# A minibinder on the strands and loops of a DUF4468 protein

The binder covers a patch of β-strands and neighboring loops on a DUF4468 domain-containing protein from Mucilaginibacter. Tyrosines and valines offer it nonpolar surface, with polar and charged side chains nearby. Every structure and binding effect described here is computed, not measured.

Target sequence: MKKLLVLALIIFVKSAFAQKDTVGLNVPFVNNTVVYEKVFDVPTAPKNLLYSNAGLWFAETHPYVQDTQLQLVDPVLSRVVGRVKSYTVVVTDKVLWDTYYGNITYNFTLQVDCKDNKYRIRIYNIQDVLGNTYTPVDNLMFALISSKSYTLANAAVLKVPDLKQRFQALNTIVNNVIADLTKSMLVDNSF

Starting binder: SQEERVIKLHQDINQKMKERGKDPADIFIIIIERNGKYALSVNGKVIGEDLTFEELRAELEKLL

The binder's first helix lies across target Tyr87, Val89, Val91 and Tyr101. A loop then leads to its first strand, which pairs with the target backbone at Thr99 and Tyr101.

Each variant is made from, and compared with, the reference, meaning the best design so far. In this account, residues numbered 62 or higher belong to the target and the rest to the binder.

## The helix and the paired strand

What happens with V6L in the helix and A25L and R34K in the loops?

Prediction: Computed binding goes down sharply. Originally, Val6 rests against target Tyr101, while Arg34 touches Trp97 and forms a salt bridge with Asp98. The variant cannot be placed reliably on the target, so its contacts offer no explanation.

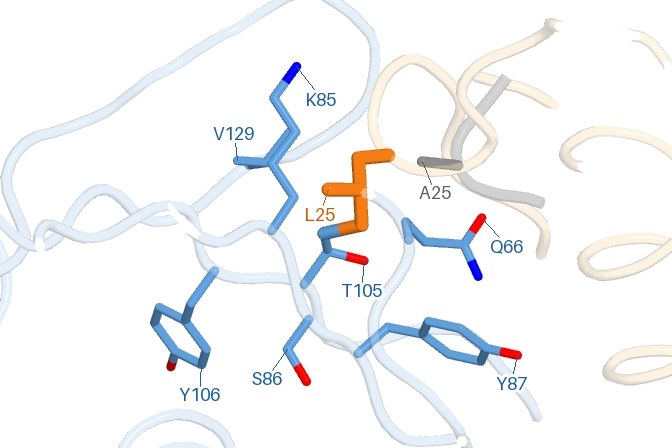
A25L near target Lys85, Tyr87 and Thr105, with the old side chain gray, the new one orange and target residues blue. Only one of the repeated predictions is pictured each time, with dashes for its possible hydrogen bonds; the text follows the consensus of the predictions, so the two can differ.

How does the binder fare with K18V in the helix, I27E in the loop and I32S in the strand?

Prediction: Predicted binding is improved, and this variant becomes the reference. Val18 trades lysine's hydrogen bonds to the backbone of target His62 and Val65 for packing against Gln66 and Tyr87, which may suit a compact nonpolar group. Ser32 keeps the Tyr100 contact but leaves Asp98, Glu27 has no lasting partner, and Gln15 gains a hydrogen bond to Tyr87. No single mutation can be credited.

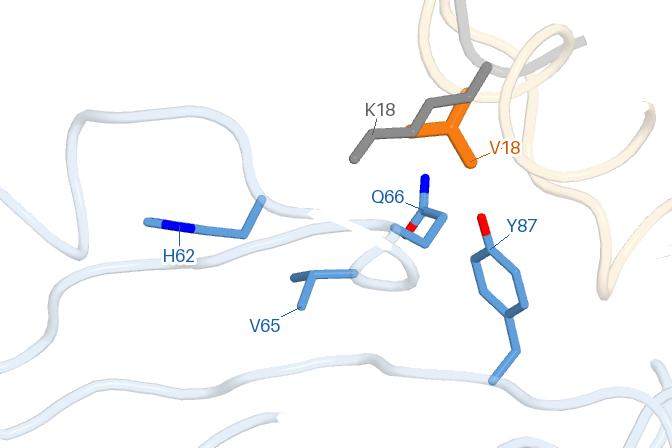
K18V with target His62, Val65, Gln66 and Tyr87.

What follows from E3D in the helix, A25M in the loop and E33I in the strand?

Prediction: The predicted effect is strongly negative. Asp3 retains the salt bridge to target Lys94 and adds a hydrogen bond to Tyr101. Met25 still touches Thr105, and Ile33 still pairs with Thr99. Phe28 loses target Leu130, but the contacts hardly explain so large a drop.

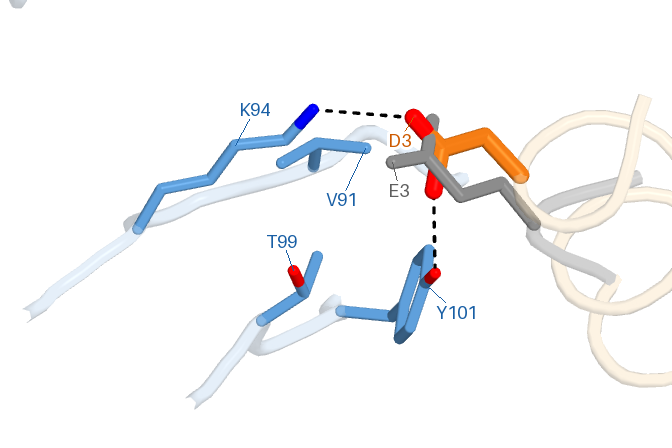
E3D with target Val91, Lys94, Thr99 and Tyr101.

What if the helix takes E3K and Q11F, and the strand F28L?

Prediction: Predicted binding is greatly reduced. Lys3 replaces the salt bridge with a positive charge beside target Lys94, so repulsion plausibly contributes. Phe11 keeps Tyr64 but exchanges Val89 for Tyr87, while Leu28 stays against Leu130.

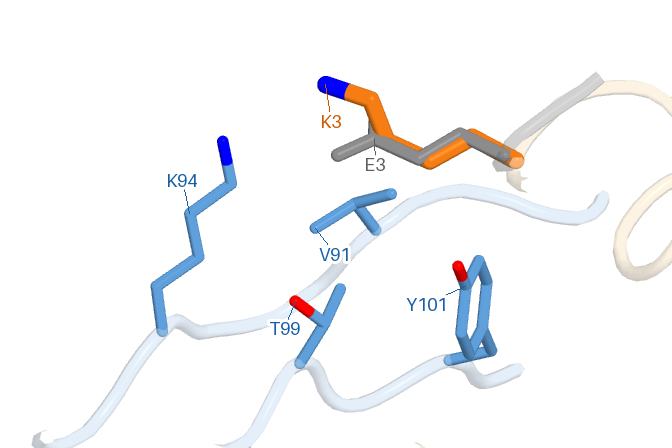
E3K beside target Val91, Lys94 and Tyr101.

How do E3D, Q11S and F28Y act together?

Prediction: Predicted binding is essentially unchanged, and the reference stays. The shorter Asp3 still reaches target Lys94, and Tyr28 keeps Leu130. Ser11 gives up most of glutamine's packing against Tyr64 and Val89. Aspartate thus appears tolerable at position 3, suggesting that the earlier loss with E3D involves its companion mutations.

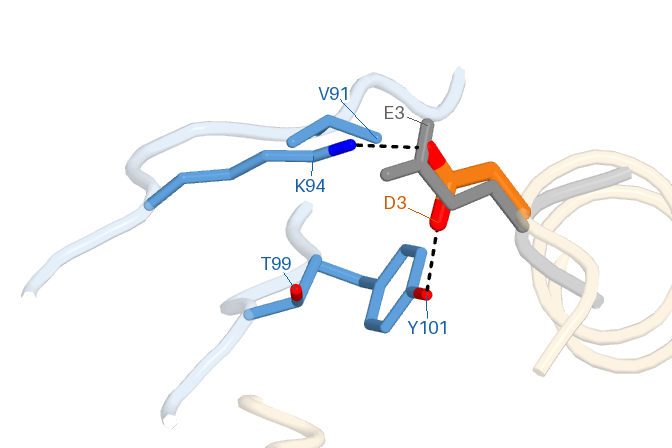
E3D among target Val91, Lys94, Thr99 and Tyr101.

What comes of A25E in the loop with S32K and E33Q in the strand?

Prediction: Computed binding goes down. Glu25 forms a salt bridge with target Lys85, but Asp23 loses its own. The strand pairing also shifts: Lys32 takes over the backbone bond to Thr99 from position 33, and Ile30 bonds to Tyr101. Lost packing, of position 32 against Tyr100 and Val18 against Tyr87, may outweigh the gains.

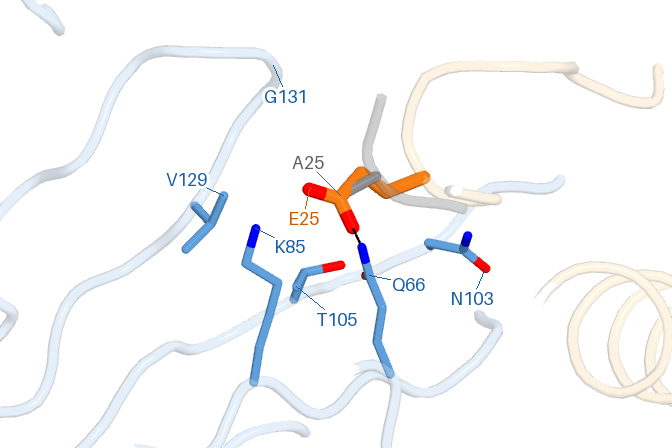
A25E near target Lys85, Asn103 and Thr105.

What is the effect of Q11R and Q15E in the helix, plus S32E?

Prediction: Predicted binding is much reduced. Arg11 loses target Val89, and Glu15 loses glutamine's hydrogen bonds to Tyr87 and the Tyr64 backbone, perhaps because a carboxylate cannot donate them. Glu32 hydrogen-bonds to Tyr100 but sits close to Asp98, where the two acids probably repel.

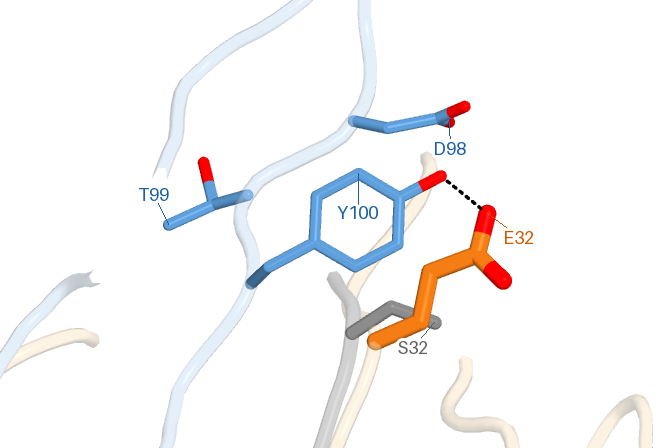
S32E with target Asp98, Thr99 and Tyr100.

And Q15H in the helix, with I29Q and E33D in the strand?

Prediction: Computed binding goes up, making this variant the reference. His15 lies against target Pro63 and bonds to Tyr87 through its own backbone. Where Ile29 only grazed the target, Gln29 meets Tyr100 and hydrogen-bonds to the Tyr101 backbone, which a nonpolar side chain cannot do. Backbone pairing moves to Ile30 and Ser32, leaving Asp33 almost free. The gain could come from the helix, the strand or both.

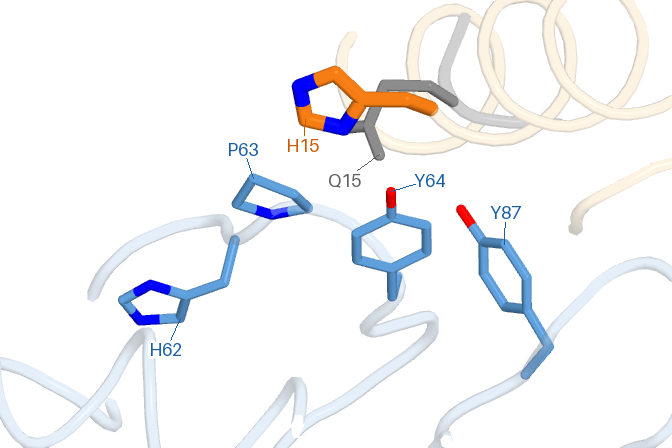
Q15H with target His62, Pro63, Tyr64 and Tyr87.

## The helix face and its charged end

What do the helix mutations H10L and H15Q do alongside D33E?

Prediction: The predicted effect is large and negative. Leu10 keeps target Val89 but touches Tyr101 instead of Gly102. Gln15 loses histidine's packing against Pro63, and Gln29 loses its bond to the Tyr101 backbone. Position 33 has little contact either way, so the helix mutations seem the likelier cause.

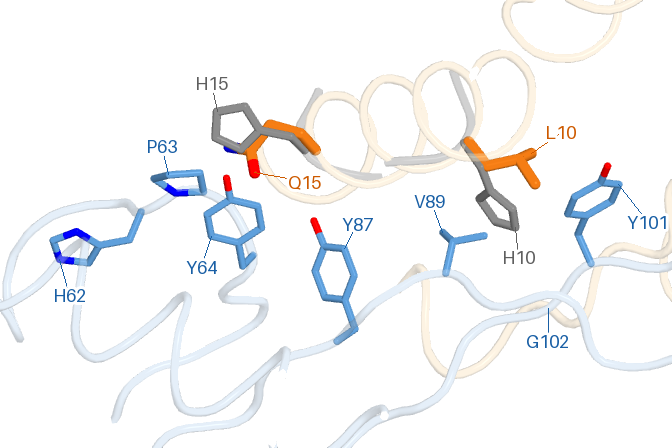
H10L and H15Q with target Pro63, Tyr87, Val89, Tyr101 and Gly102.

How does E3Q combine with the strand mutations I30T and I31R?

Prediction: Computed binding goes down steeply. Neutral Gln3 loses both the salt bridge to target Lys94 and the Val91 contact. Thr30 preserves the backbone pairing, and Arg31 adds a salt bridge to Asp98. That new charge pair apparently cannot offset the losses, which include the hydrogen bonds from Gln29 and Ser32 to Tyr101.

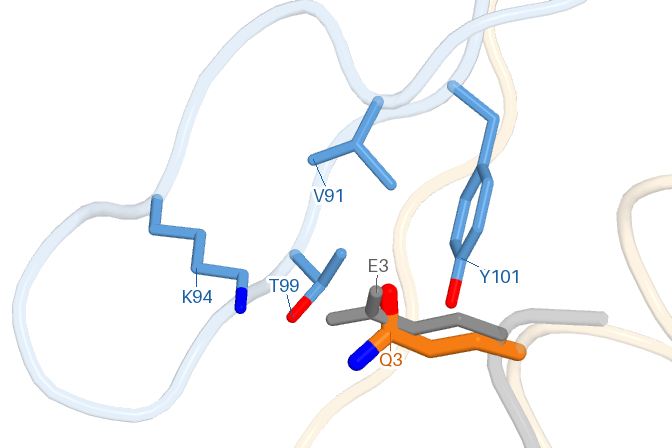
E3Q near target Val91, Lys94 and Tyr101.

What results from H10F and Q11D in mid-helix, together with D33E?

Prediction: Predicted binding is reduced by a wide margin. Phe10 keeps histidine's partners and also reaches target Tyr101 and Asn103. The short, charged Asp11 loses the hydrogen bond to Thr88 and most contact with Tyr64 and Val89. His15 and Gln29 lose hydrogen bonds too, so broader packing at one position may come with a poorer fit elsewhere.

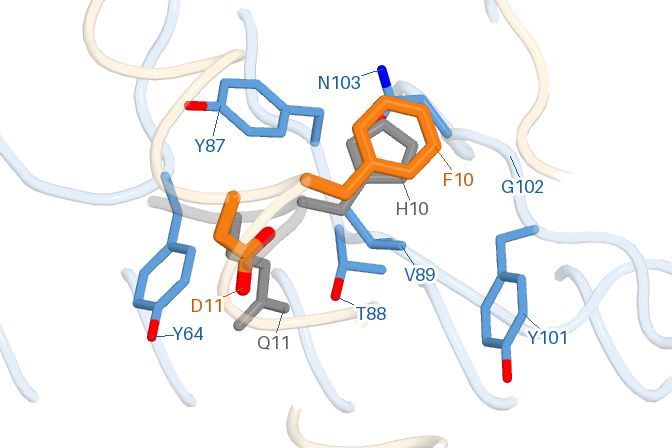
H10F and Q11D with target Tyr64, Thr88, Val89, Tyr101 and Asn103.

## The loops and the adjoining helix

What happens when V6I joins the loop mutations P24Y and A25N?

Prediction: The predicted effect is negative. Ile6 rests on target Tyr101 as valine does. Tyr24 keeps Gln66 but loses Tyr87, and Asn25 finds no steady partner. Removing the rigid proline may loosen the loop and disturb the helix, where Gln11 and His15 lose hydrogen bonds.

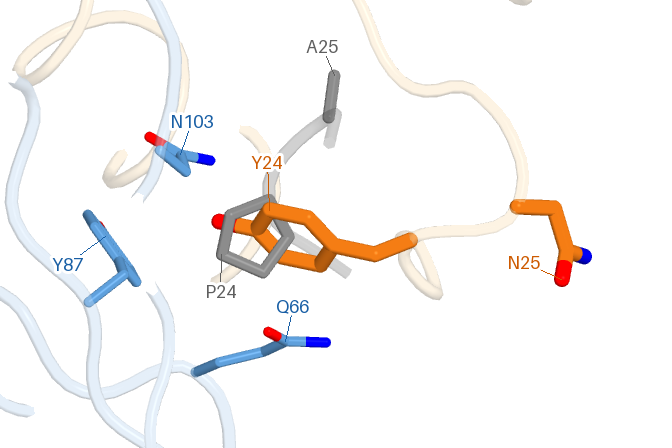
P24Y and A25N with target Gln66, Tyr87 and Asn103, the old binder overlaid on the new pose.

How about E3R, with D23E and R34A in the loops?

Prediction: Computed binding goes down markedly. Arg3 loses target Tyr101 and, like lysine before it, sets a positive charge next to Lys94, again suggesting repulsion. The small Ala34 scarcely reaches Trp97, against which arginine lies. Position 23 only brushes Gln66 with either acid.

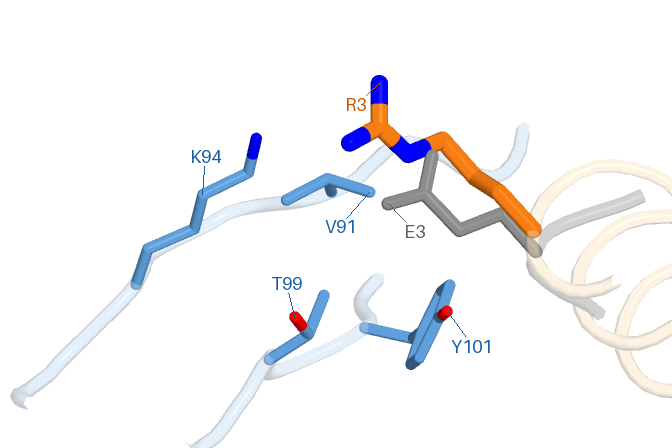
E3R beside target Val91, Lys94 and Tyr101.

What do H10L and H15Q give when paired with Q29D in the strand?

Prediction: Predicted binding is strongly reduced. Leu10 again exchanges target Gly102 for Tyr101, and Gln15 again makes only faint contact. Asp29 loses both Tyr100 and the Tyr101 backbone, possibly because it is shorter than glutamine and lacks its hydrogen-bond donor.

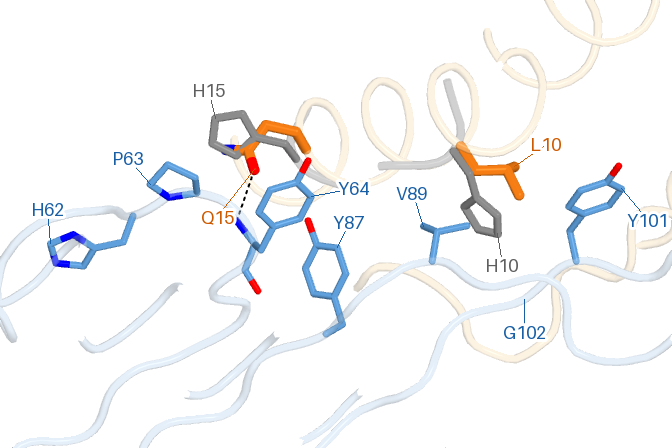
H15Q and H10L near target Pro63, Tyr87, Val89 and Tyr101.

What do H15R, A25N and D33Y bring to the helix, loop and strand?

Prediction: The predicted effect is heavily negative. Asn25 gains hydrogen bonds to target Thr105 and the Gly131 backbone, and Tyr33 meets Asp98. However, Arg15 leaves Pro63 and hardly touches Tyr87, while Gln11 and Gln29 lose hydrogen bonds. The new outlying contacts seem a poor exchange for these central ones.

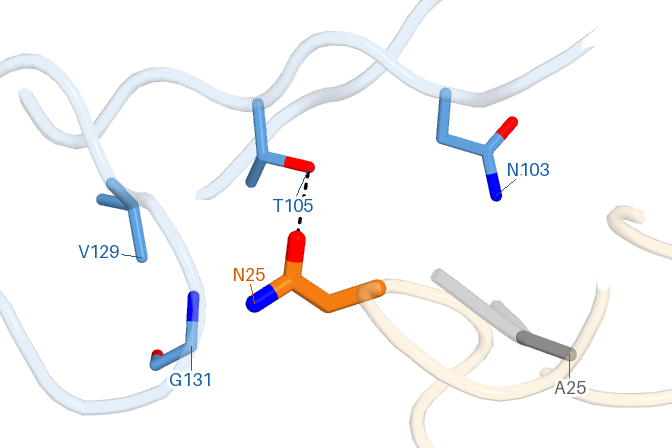
A25N with target Asn103, Thr105, Val129 and Gly131, the old binder overlaid on the new pose.

## Along the helix, from Tyr101 to Tyr87

How does the helix respond to V6F, N14W and H15V?

Prediction: Computed binding goes down a long way. In the reference, Asn14 lies against target Tyr87 and hydrogen-bonds to Asn103. Bulky rings at positions 6 and 14 might crowd the interface, but with no dependable model of this complex, that remains a guess.

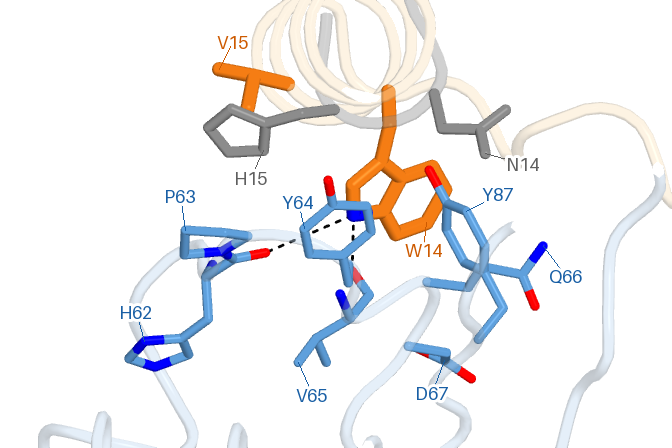
N14W and H15V with target Pro63, Tyr64, Gln66 and Tyr87.

What follows from V6I and H15N in the helix, with Q29V in the strand?

Prediction: Predicted binding is sharply reduced. Ile6 keeps target Tyr101, and Asn15 swaps the Pro63 packing for hydrogen bonds like those Gln15 once made to Tyr64 and Tyr87. The nonpolar Val29 cannot make glutamine's side-chain bond, and Ile30 loses its pairing with Tyr101. The interface appears to slip back toward its earlier arrangement.

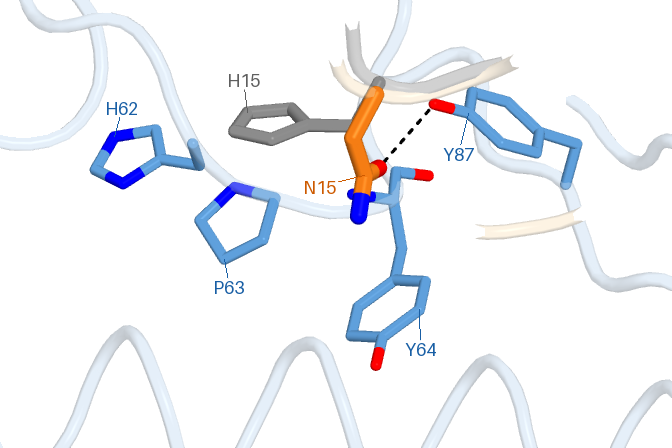
H15N with target His62, Pro63, Tyr64 and Tyr87.

## The whole interface

The best design carries K18V, I27E and I32S together with Q15H, I29Q and E33D. Its predicted binding is greatly improved over the start, and its interface is modelled with confidence.

Final binder: SQEERVIKLHQDINHKMVERGKDPADEFQIISDRNGKYALSVNGKVIGEDLTFEELRAELEKLL

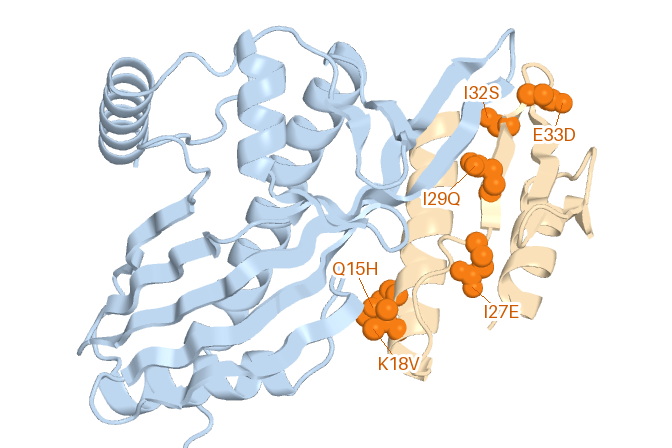
The final complex, with the target pale blue, the binder pale orange and side chains that differ from the start as orange spheres.

Because the mutations come in groups, the preference at any one position is an inference. On the helix, the predictions favor an acid at position 3 facing target Lys94, and modest nonpolar side chains at 6 and 7 over Tyr101. They favor histidine at 10, against Val89 and Gly102, and at 15, against Pro63. Asn14, Val18 and the loop's Pro24 cover the patch around target Tyr87 and Gln66. Gln11 bonds to Thr88, although serine is tolerated there in an earlier reference.

On the strand, the predictions favor glutamine at 29 to reach the Tyr101 backbone, isoleucines at 30 and 31 against the target's tyrosines, and a small polar serine at 32. The backbones of Ile30 and Ser32 pair with target Tyr101 and Thr99, and Arg34 lies against Trp97 just beyond.

They disfavor a positive charge near target Lys94, an acid at 32 beside Asp98, and extra peripheral contacts gained at the cost of the central hydrogen bonds.